The target was a bacteriohemerythrin from Bacillota, a member of a family of helical, iron-containing proteins. Its site lay across several helices and the neighbouring loops, and the binder was an antibody Fv.

The target's sequence was: MIKWKEEYKIGVEQIDKQHQKLFEIANEAYELLKNDFCYDKFDRIIEILTQLRDYAIYHFKSEEEYMLSINYKGYPAQKEAHDSFVDKLNAVKLDTIDENQNQYILELLDFIINWISNHILGSDKLIVSQK

The starting design was: VH: QVQLVQSGAEVKKPGASVKVSCKASGYTSTYDRNHWVRQAPGQGLEWMGYIKLWHGETKYHQNFKDRVTMTRDTSISTAYMELSRLRSDDTAVYYCARQSHFKPGDNAFHYWGQGTTVTVSS VL: DIVMSQSPSSLSASVGDRVTITCKSSQSINLYGTPMLSLAWYQQKPGKSPKLLIYWAPTLESGVPDRFSGSGSGTDFTLTISSLQPEDFATYYCQQSVTPTTFGQGTKLEIK

Here is the predicted structure of the unmutated complex.
């Protein structure tokens, strides 16, 4: 589980708010997966993962627009990273995951959270360091 | 590719019921919502309700809630809509449409059936 | 119910024209507590089922020609066809999908 930290900010208010929202959605799924008293937990997790994918696509488009507005030279690499991540999310067959695969869902969620945090700390911080 | 195939045209008298089927082929998801939308001749699209395929939970528009029943049989990938106490103004094309979690924009309807014409005449 | 109001109800245009259709929601249609918008556009040709063109207000569905574009903010939305083609003569519907889902009344685009 990864909580939002001030060190994740890159200094672009719209993008920083969107990064924070991504963490919030991902952590809601993580906390729900650990809740043994929710009888609809699996169906609810699928809904939250769908929201996470949808919001990630929305966020990447906002980020790409910002990069183009400042003529960011790293735009092609960022676009490729964004497209690759979305392709991986769309390749996940959520409807084939059943209730006996809680560990697989947890690993998938950890992958998503780690990818997002590494992307922010690595690639997204470079956006604002361009002179 | 997901394909939604609906049952054939129906002619009914006022007061009768009609049950329209919508069978999915290709990739299907038990977590999708199956919506029903009707269109009277020369008119726009009117949403009737949905059924969640995994639980059978339904949500009906207020205009239909006393007359519509939506069901599904996941073993044959088929959703059903039954409209009772038919009136002449229920004459319309009835569409099933799929809201899928596995397509971007999951709150939009990516897949539509071909439509089922229901004619209610005395 | 959230009322979706389309304008105009019909219009005539020639091949090559730029066409704009508007849609207004009676209240906010934001998704997930974010600025994302639950707004889709559909094309329907006579005797056929609707076809999804645009979702989230500006996002083009896969396989839809880039002459179609969407925009909007708050409660005001537009569908634009930048250079009208013969196959674009159809009826267009906007939709919000905050529950319950509602459609606009439609805009019929006819050849002049």
């Amino acid at each position: 589980m990864i909580k939002w930290k001030e060190e994740y900010k890159i200094g672009v208010e719209q993008i920083d708010k969107q990064h924070q929202k991504l963490f919030e959605i991902a952590n809601e799924a993580y906390e729900l997966l650990k809740n043994d008293f929710c009888y609809d937990k699996f169906d609810r997790i699928i809904e939250i993962l769908t929201q996470l994918r949808d919001y990630a696509i929305y966020h990447f488009k906002s980020e790409e627009e910002y990069m183009l507005s400042i003529n960011y030279k790293g735009y092609p690499a960022q676009k490729e990273a964004h497209d690759s991540f979305v392709d991986k999310l769309n390749a996940v067959k959520l409807d084939t995951i059943d209730e006996n695969q809680n560990q697989y869902i947890l690993e998938l969620l950890d992958f998503i959270i780690n990818w997002i945090s590494n992307h922010i700390l690595g690639s997204d911080k470079l956006i604002v360091s361009q002179k | 590719q997901v394909q939604l195939v609906q049952s054939g045209a129906e002619v009914k008298k006022p007061g009768a019921s009609v049950k329209v089927s919508c069978k999915a082929s290709g990739y299907t998801s038990t977590y999708d919502r199956n919506h029903w939308v009707r269109q009277a001749p020369g008119q726009g699209l009117e949403w009737m309700g949905y059924i969640k395929l995994w639980h059978g939970e339904t949500k009906y528009h207020q205009n239909f809630k006393d007359r519509v029943t939506m069901t599904r049989d996941t073993s044959i990938s088929t959703a059903y809509m039954e409209l009772s106490r038919l009136r002449s103004d229920d004459t319309a094309v009835y569409y099933c449409a799929r809201q899928s979690h596995f397509k971007p924009g999951d709150n939009a309807f990516h897949y539509w059936g071909q439509g089922t014409t229901v004619t209610v005449s005395s | 119910d959230i009322v979706m109001s389309q304008s105009p109800s019909s219009l005539s245009a020639s091949v090559g024209d730029r066409v704009t259709i508007t849609c207004k929601s009676s209240q906010s249609i934001n998704l997930y507590g974010t600025p994302m918008l639950s707004l889709a556009w559909y094309q329907q040709k006579p005797g056929k089922s609707p076809k999804l063109l645009i979702y989230w207000a500006p996002t083009l569905e896969s396989g839809v020609p880039d002459r179609f574009s969407g925009s909007g903010s708050g409660t005001d939305f537009t569908l634009t066809i930048s250079s009208l083609q013969p196959e674009d003569f159809a009826t267009y519907y906007c939709q919000q999908s905050v529950t319950p889902t509602t459609f606009g009344q439609g805009t019929k685009l006819e050849i002049k």

Every structure and binding effect described here was computed, and nothing was measured. Antibody residues carry HC or LC for the heavy or light chain and are numbered sequentially along each; unprefixed residues belong to the target. Each round made a substitution in the best design so far, called the reference.

In round 1, HC Phe102→Trp made the antibody more likely to bind, by the model, and became the reference. The starting design could not be placed reliably on the target. Now this CDR-H3 residue lay against Leu49, Thr50, Arg53, Leu89, Asn90, Val92 and Leu94. Its backbone hydrogen-bonded to Arg53, and its side chain to the backbone of Leu89. The larger ring, with an NH that phenylalanine lacks, probably anchored the loop.

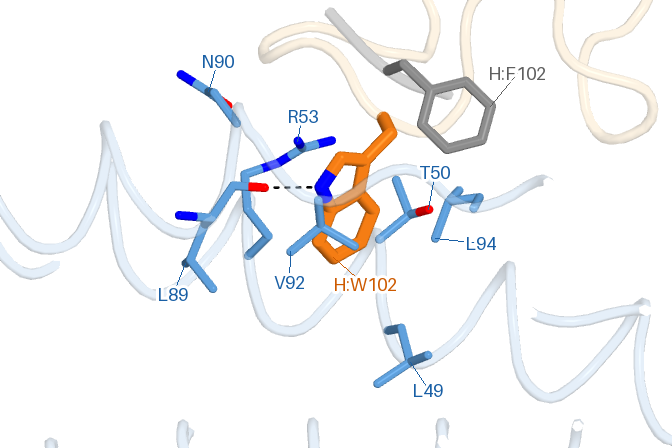
HC Phe102→Trp is shown with the old side chain gray, the new one orange, and target residues including Leu49, Arg53, Leu89 and Leu94 blue. Here and below, any dashes link polar atoms that lie close in one sampled model; some don't hold up in repeat predictions, and the text doesn't count them.

Round 2 tried HC Pro104→Trp, and predicted binding became far less likely. The proline had rested against Ile57 and Asn90, whereas the variant had no dependable placement. CDR-H3 may have needed proline's rigidity or lacked room for tryptophan.

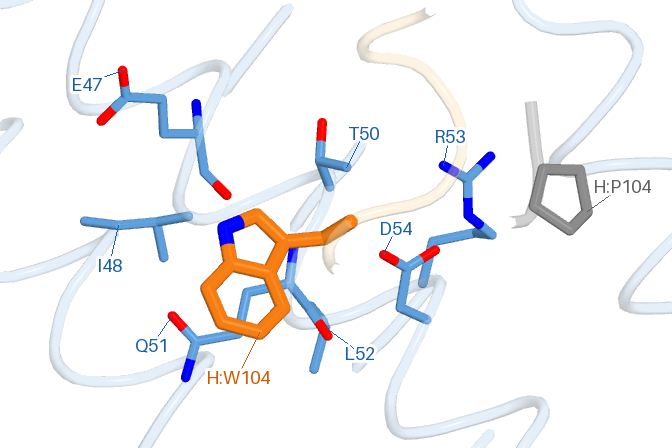
HC Pro104→Trp is laid onto the earlier pose, near Thr50, Gln51, Arg53 and Asp54.

With HC His101→Ile in round 3, the modelled chance of binding was about the same, and the reference stood. Isoleucine kept the contact with Ile46 and added a hydrogen bond from its backbone to Arg53. However, HC Trp102 lost its bond to Leu89 and its packing with Asn90 and Val92, perhaps cancelling any gain.

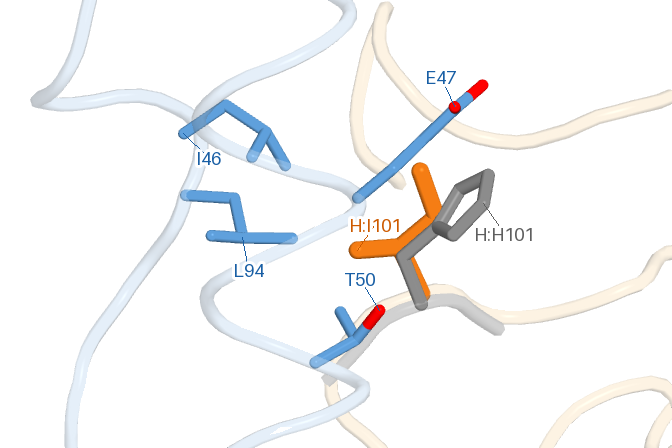
HC His101→Ile is shown with Ile46, Glu47, Thr50 and Leu94.

Round 4, LC Tyr32→His, left the design far less likely to bind in the model. This CDR-L1 tyrosine had leaned on Gln51 and Asp54, hydrogen-bonding to Asp54 and, through its backbone, to Lys21. With histidine the whole pose became uncertain, possibly because the shorter ring could not reach as far.

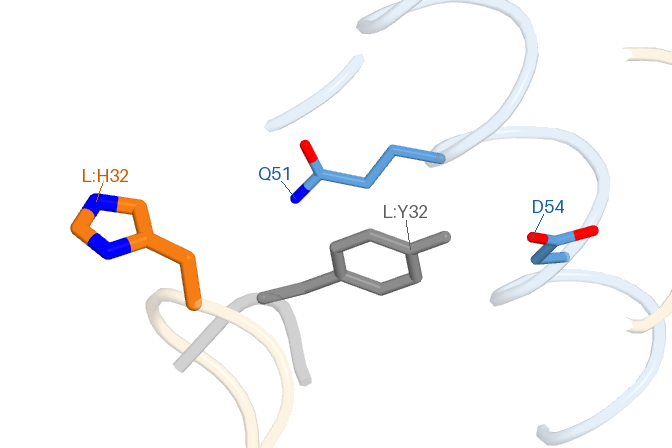
LC Tyr32→His is laid onto the earlier pose, beside Gln51 and Asp54.

In round 5, LC Met36→Trp also made predicted binding far less likely. Methionine had fitted against Asp54, Tyr55 and Tyr58, and no trustworthy complex emerged after the change. A rigid, bulky ring presumably could not follow the surface as a flexible chain had.

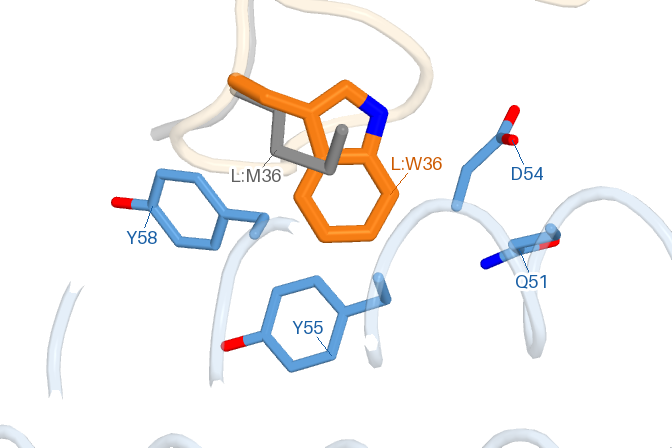
LC Met36→Trp is laid onto the earlier pose, beside Asp54, Tyr55 and Tyr58.

Round 6 brought HC Asp106→Ser, which the model judged more likely to bind, and it was carried forward. The CDR-H3 aspartate had sat close to Asp54, one negative charge facing another. Serine hydrogen-bonded to that residue instead. The relief apparently outweighed the loss of HC His101's contact with Ile46, along with HC Trp102's contact with Thr50 and bond to Leu89.

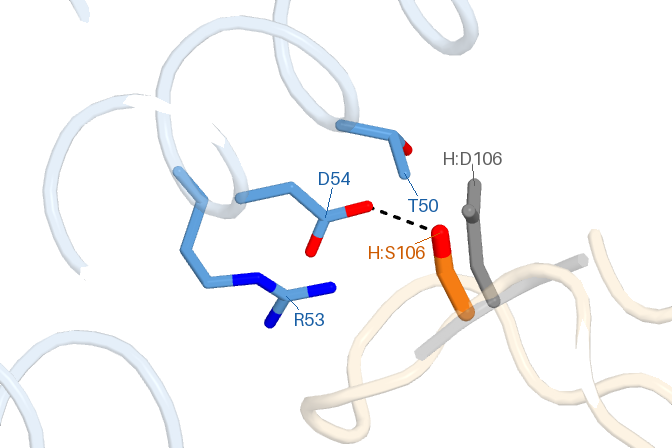
HC Asp106→Ser is shown with Thr50, Arg53 and Asp54.

After HC Lys52→His in round 7, the antibody was less likely to bind, by the model. The CDR-H2 lysine had formed salt bridges with Asp43 and Glu47. Histidine, shorter and mostly neutral, only hydrogen-bonded to Asp43. HC Trp102 regained its lost contacts, but that seemingly did not replace a positive charge at this acidic patch.

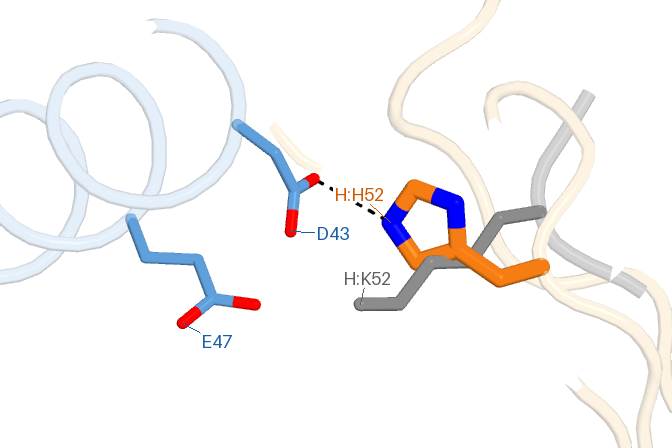
HC Lys52→His is shown with Asp43 and Glu47.

Round 8, HC Tyr27→Phe, left the prediction essentially level and was not kept. Without its hydroxyl, this CDR-H1 residue no longer rested on Lys93, and HC Lys52 lost its bridge to Glu47. New contacts, from HC His55 to Asp43 and HC His101 to Ile46, may have compensated.

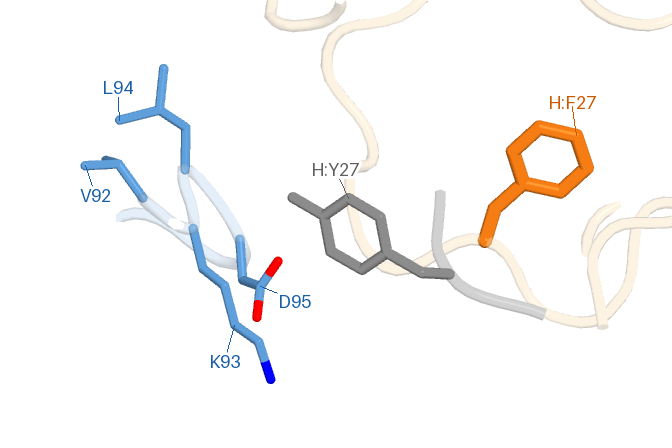
HC Tyr27→Phe is shown with Val92, Lys93, Leu94 and Asp95.

In round 9, HC Arg33→His was modelled as about equally likely to bind, so the reference stayed. A salt bridge to Glu47 disappeared, while HC Tyr27 reached Asp95 and HC Glu57 no longer sat near the like-charged Asp43. This bridge seemed dispensable, perhaps because HC Lys52 also paired with Glu47.

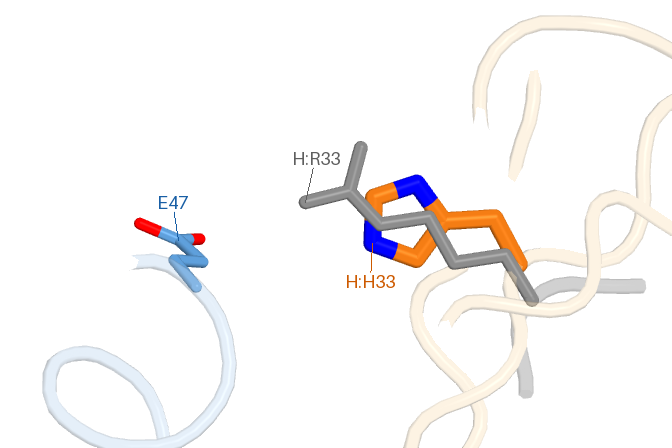
HC Arg33→His is shown with Glu47.

Round 10 returned to HC His101→Ile, which now made predicted binding more likely and gave a new reference. Histidine had offered only a backbone hydrogen bond to Arg53. Isoleucine kept it, added another to Thr50, and settled against Ile46 and Thr50. HC Tyr27 also gained bonds to the backbone of Leu94 and Asp95, and HC Tyr31 to Gln101. Only HC Ser106 distinguished this variant from round 3's, so the substitution's value apparently depended on the rest of the loop.

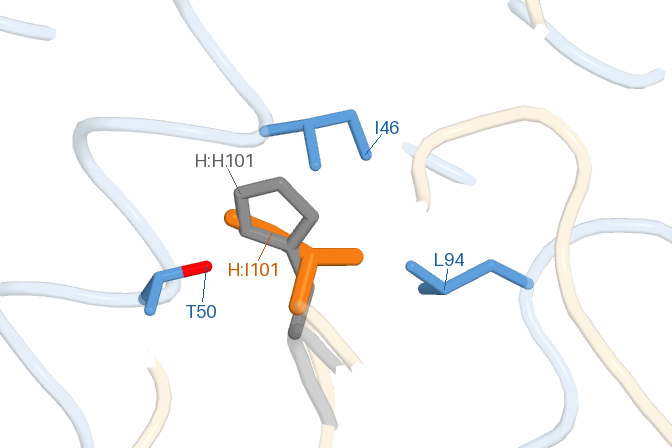
HC His101→Ile is shown with Ile46, Thr50 and Leu94.

HC His55→Arg, in round 11, hardly moved the modelled likelihood of binding and was set aside. Histidine had merely brushed Asp40 and Asp43, and arginine only grazed Tyr39. Despite the acids nearby, the added charge formed no salt bridge.

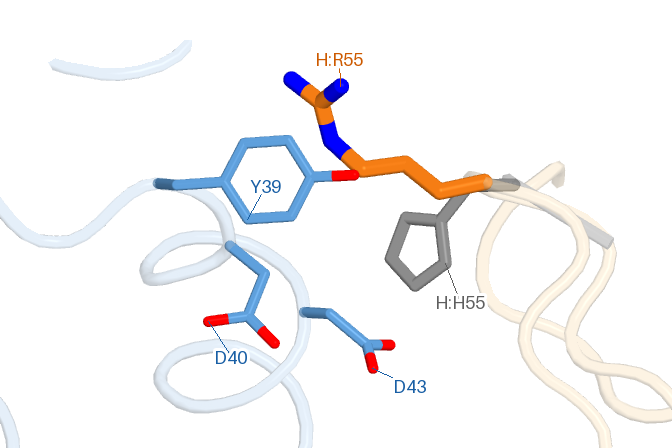
HC His55→Arg is shown with Tyr39, Asp40 and Asp43.

Round 12 tested HC Trp102→Gln, and the model found it far less likely to bind. In the reference, tryptophan nestled among Leu49, Arg53, Leu89, Val92, Leu94, Leu108 and Ile112, and bonded to Leu89's backbone. Glutamine touched Lys93 and made hydrogen bonds with Arg53 and the backbone of Val92 and Leu94. Polar contacts apparently could not make up for vacating a hydrophobic pocket.

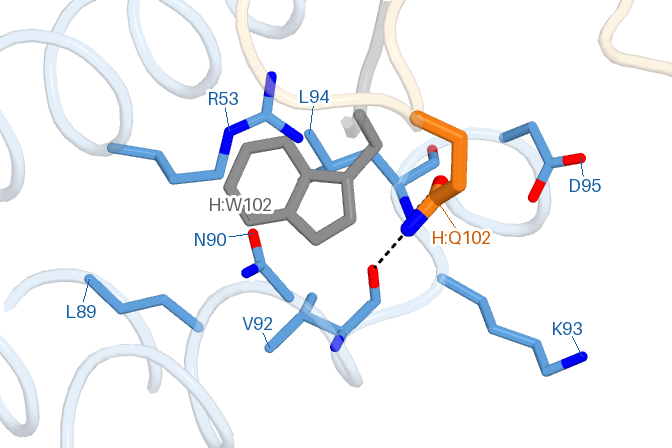
HC Trp102→Gln is shown with Arg53, Leu89, Val92, Lys93 and Leu94.

Round 13 revisited LC Tyr32→His, and predicted binding became less likely. This time the complex held its place, but histidine made no lasting contact where tyrosine had engaged Lys21, Gln51 and Asp54. The drop was smaller than in round 4, perhaps because the revised CDR-H3 offered more support.

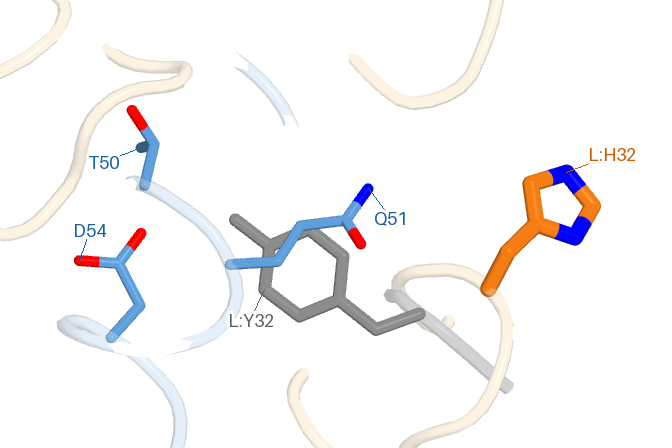
LC Tyr32→His is shown with Thr50, Gln51 and Asp54.

With HC Tyr31→Val in round 14, the design was about as likely to bind as before, by the model, and tyrosine stayed. Valine retained Ile46 and Leu94 but gave up Asp95, Gln101 and Ile105, while HC Ser29 and HC Thr30 lost their bonds to Asp95. The remaining hydrophobic contact, with a new bond from HC His55 to Asp43, may have sufficed.

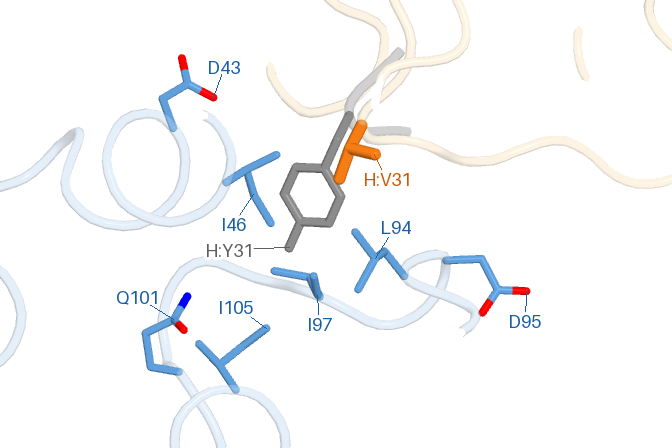
HC Tyr31→Val is shown with Ile46, Leu94, Asp95, Gln101 and Ile105.

In round 15, LC Thr34→Val made modelled binding far less likely. Both side chains lay against Lys21 and Tyr55, so the local contacts did not explain the fall. The change swapped a hydroxyl for a methyl, and farther away CDR-H1 lost some contacts with Asp95 and Gln101.

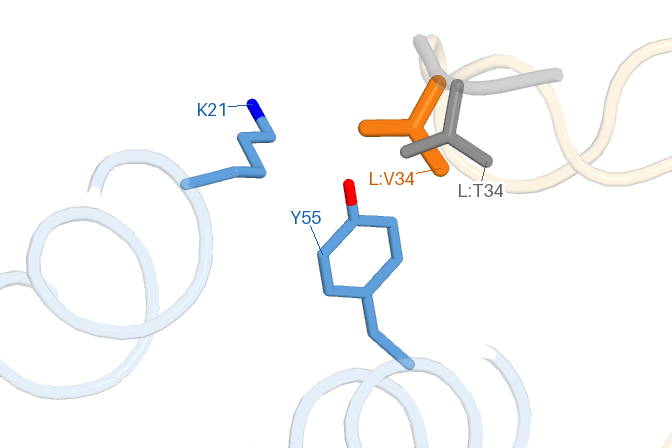
LC Thr34→Val is shown with Lys21 and Tyr55.

Round 16, HC Trp102→Phe, gave a design far less likely to bind, by the model. Phenylalanine only skimmed Arg53, Asn90, Val92 and Leu94, without tryptophan's reach to Leu108 and Ile112 or its bond to Leu89. CDR-H1 lost hydrogen bonds too. As round 1 suggested, an aromatic ring alone seemed insufficient.

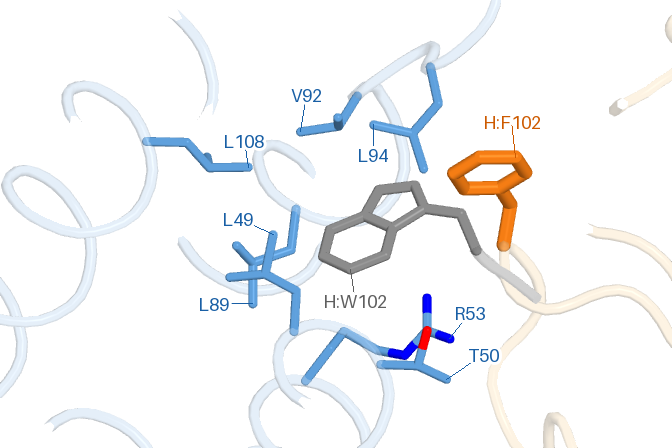
HC Trp102→Phe is shown with Leu49, Arg53, Leu89, Val92, Leu94 and Leu108.

For LC Thr34→Leu in round 17, predicted binding was far less likely. Leucine kept Lys21 and Tyr55 and added Gln51, but HC Lys52 lost its bridge to Glu47 and HC Ile101 its contact with Ile46. Since similarly sized valine also fared poorly, threonine's polarity may have mattered more than size, although no hydrogen bond from it to the target was seen.

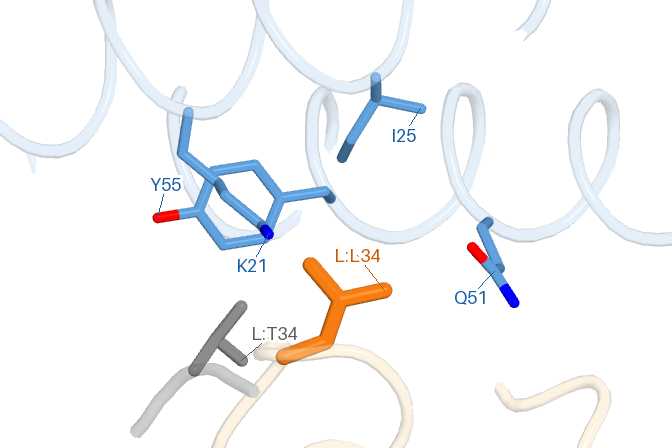
LC Thr34→Leu is shown with Lys21, Ile25, Gln51 and Tyr55.

The best design overall came from round 10 and carried HC His101→Ile/Phe102→Trp/Asp106→Ser. It was far more likely to bind than the start, by the model, and its interface was predicted with confidence.

Its sequence was: VH: QVQLVQSGAEVKKPGASVKVSCKASGYTSTYDRNHWVRQAPGQGLEWMGYIKLWHGETKYHQNFKDRVTMTRDTSISTAYMELSRLRSDDTAVYYCARQSIWKPGSNAFHYWGQGTTVTVSS VL: DIVMSQSPSSLSASVGDRVTITCKSSQSINLYGTPMLSLAWYQQKPGKSPKLLIYWAPTLESGVPDRFSGSGSGTDFTLTISSLQPEDFATYYCQQSVTPTTFGQGTKLEIK

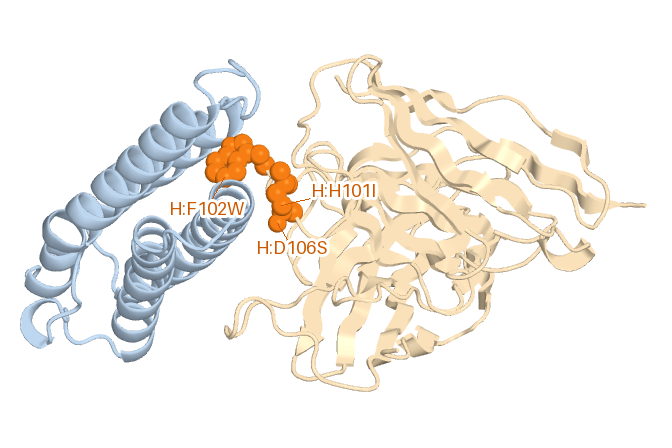
The whole final complex is shown with the target pale blue, the binder pale orange, and side chains that differ from the start as orange spheres.

So what did this target want from a binder? Above all, the predictions favored tryptophan at HC 102, filling the leucine-rich pocket and bonding to Leu89's backbone. Around it they favored a small, neutral hydrogen-bonding residue at HC 106 facing Asp54 and, with that in place, isoleucine at HC 101 against Ile46 and Thr50. They also favored keeping proline at HC 104, a positive lysine at HC 52 by Asp43 and Glu47, and LC Tyr32, LC Thr34 and LC Met36 along the surface around Asp54 and Tyr55. HC positions 27, 31, 33 and 55 tolerated the substitutions tried. The predictions argued against a smaller residue in the pocket, an acid beside Asp54, tryptophan's bulk at HC 104 or LC 36, histidine at HC 52 or LC 32, and a purely hydrophobic side chain at LC 34.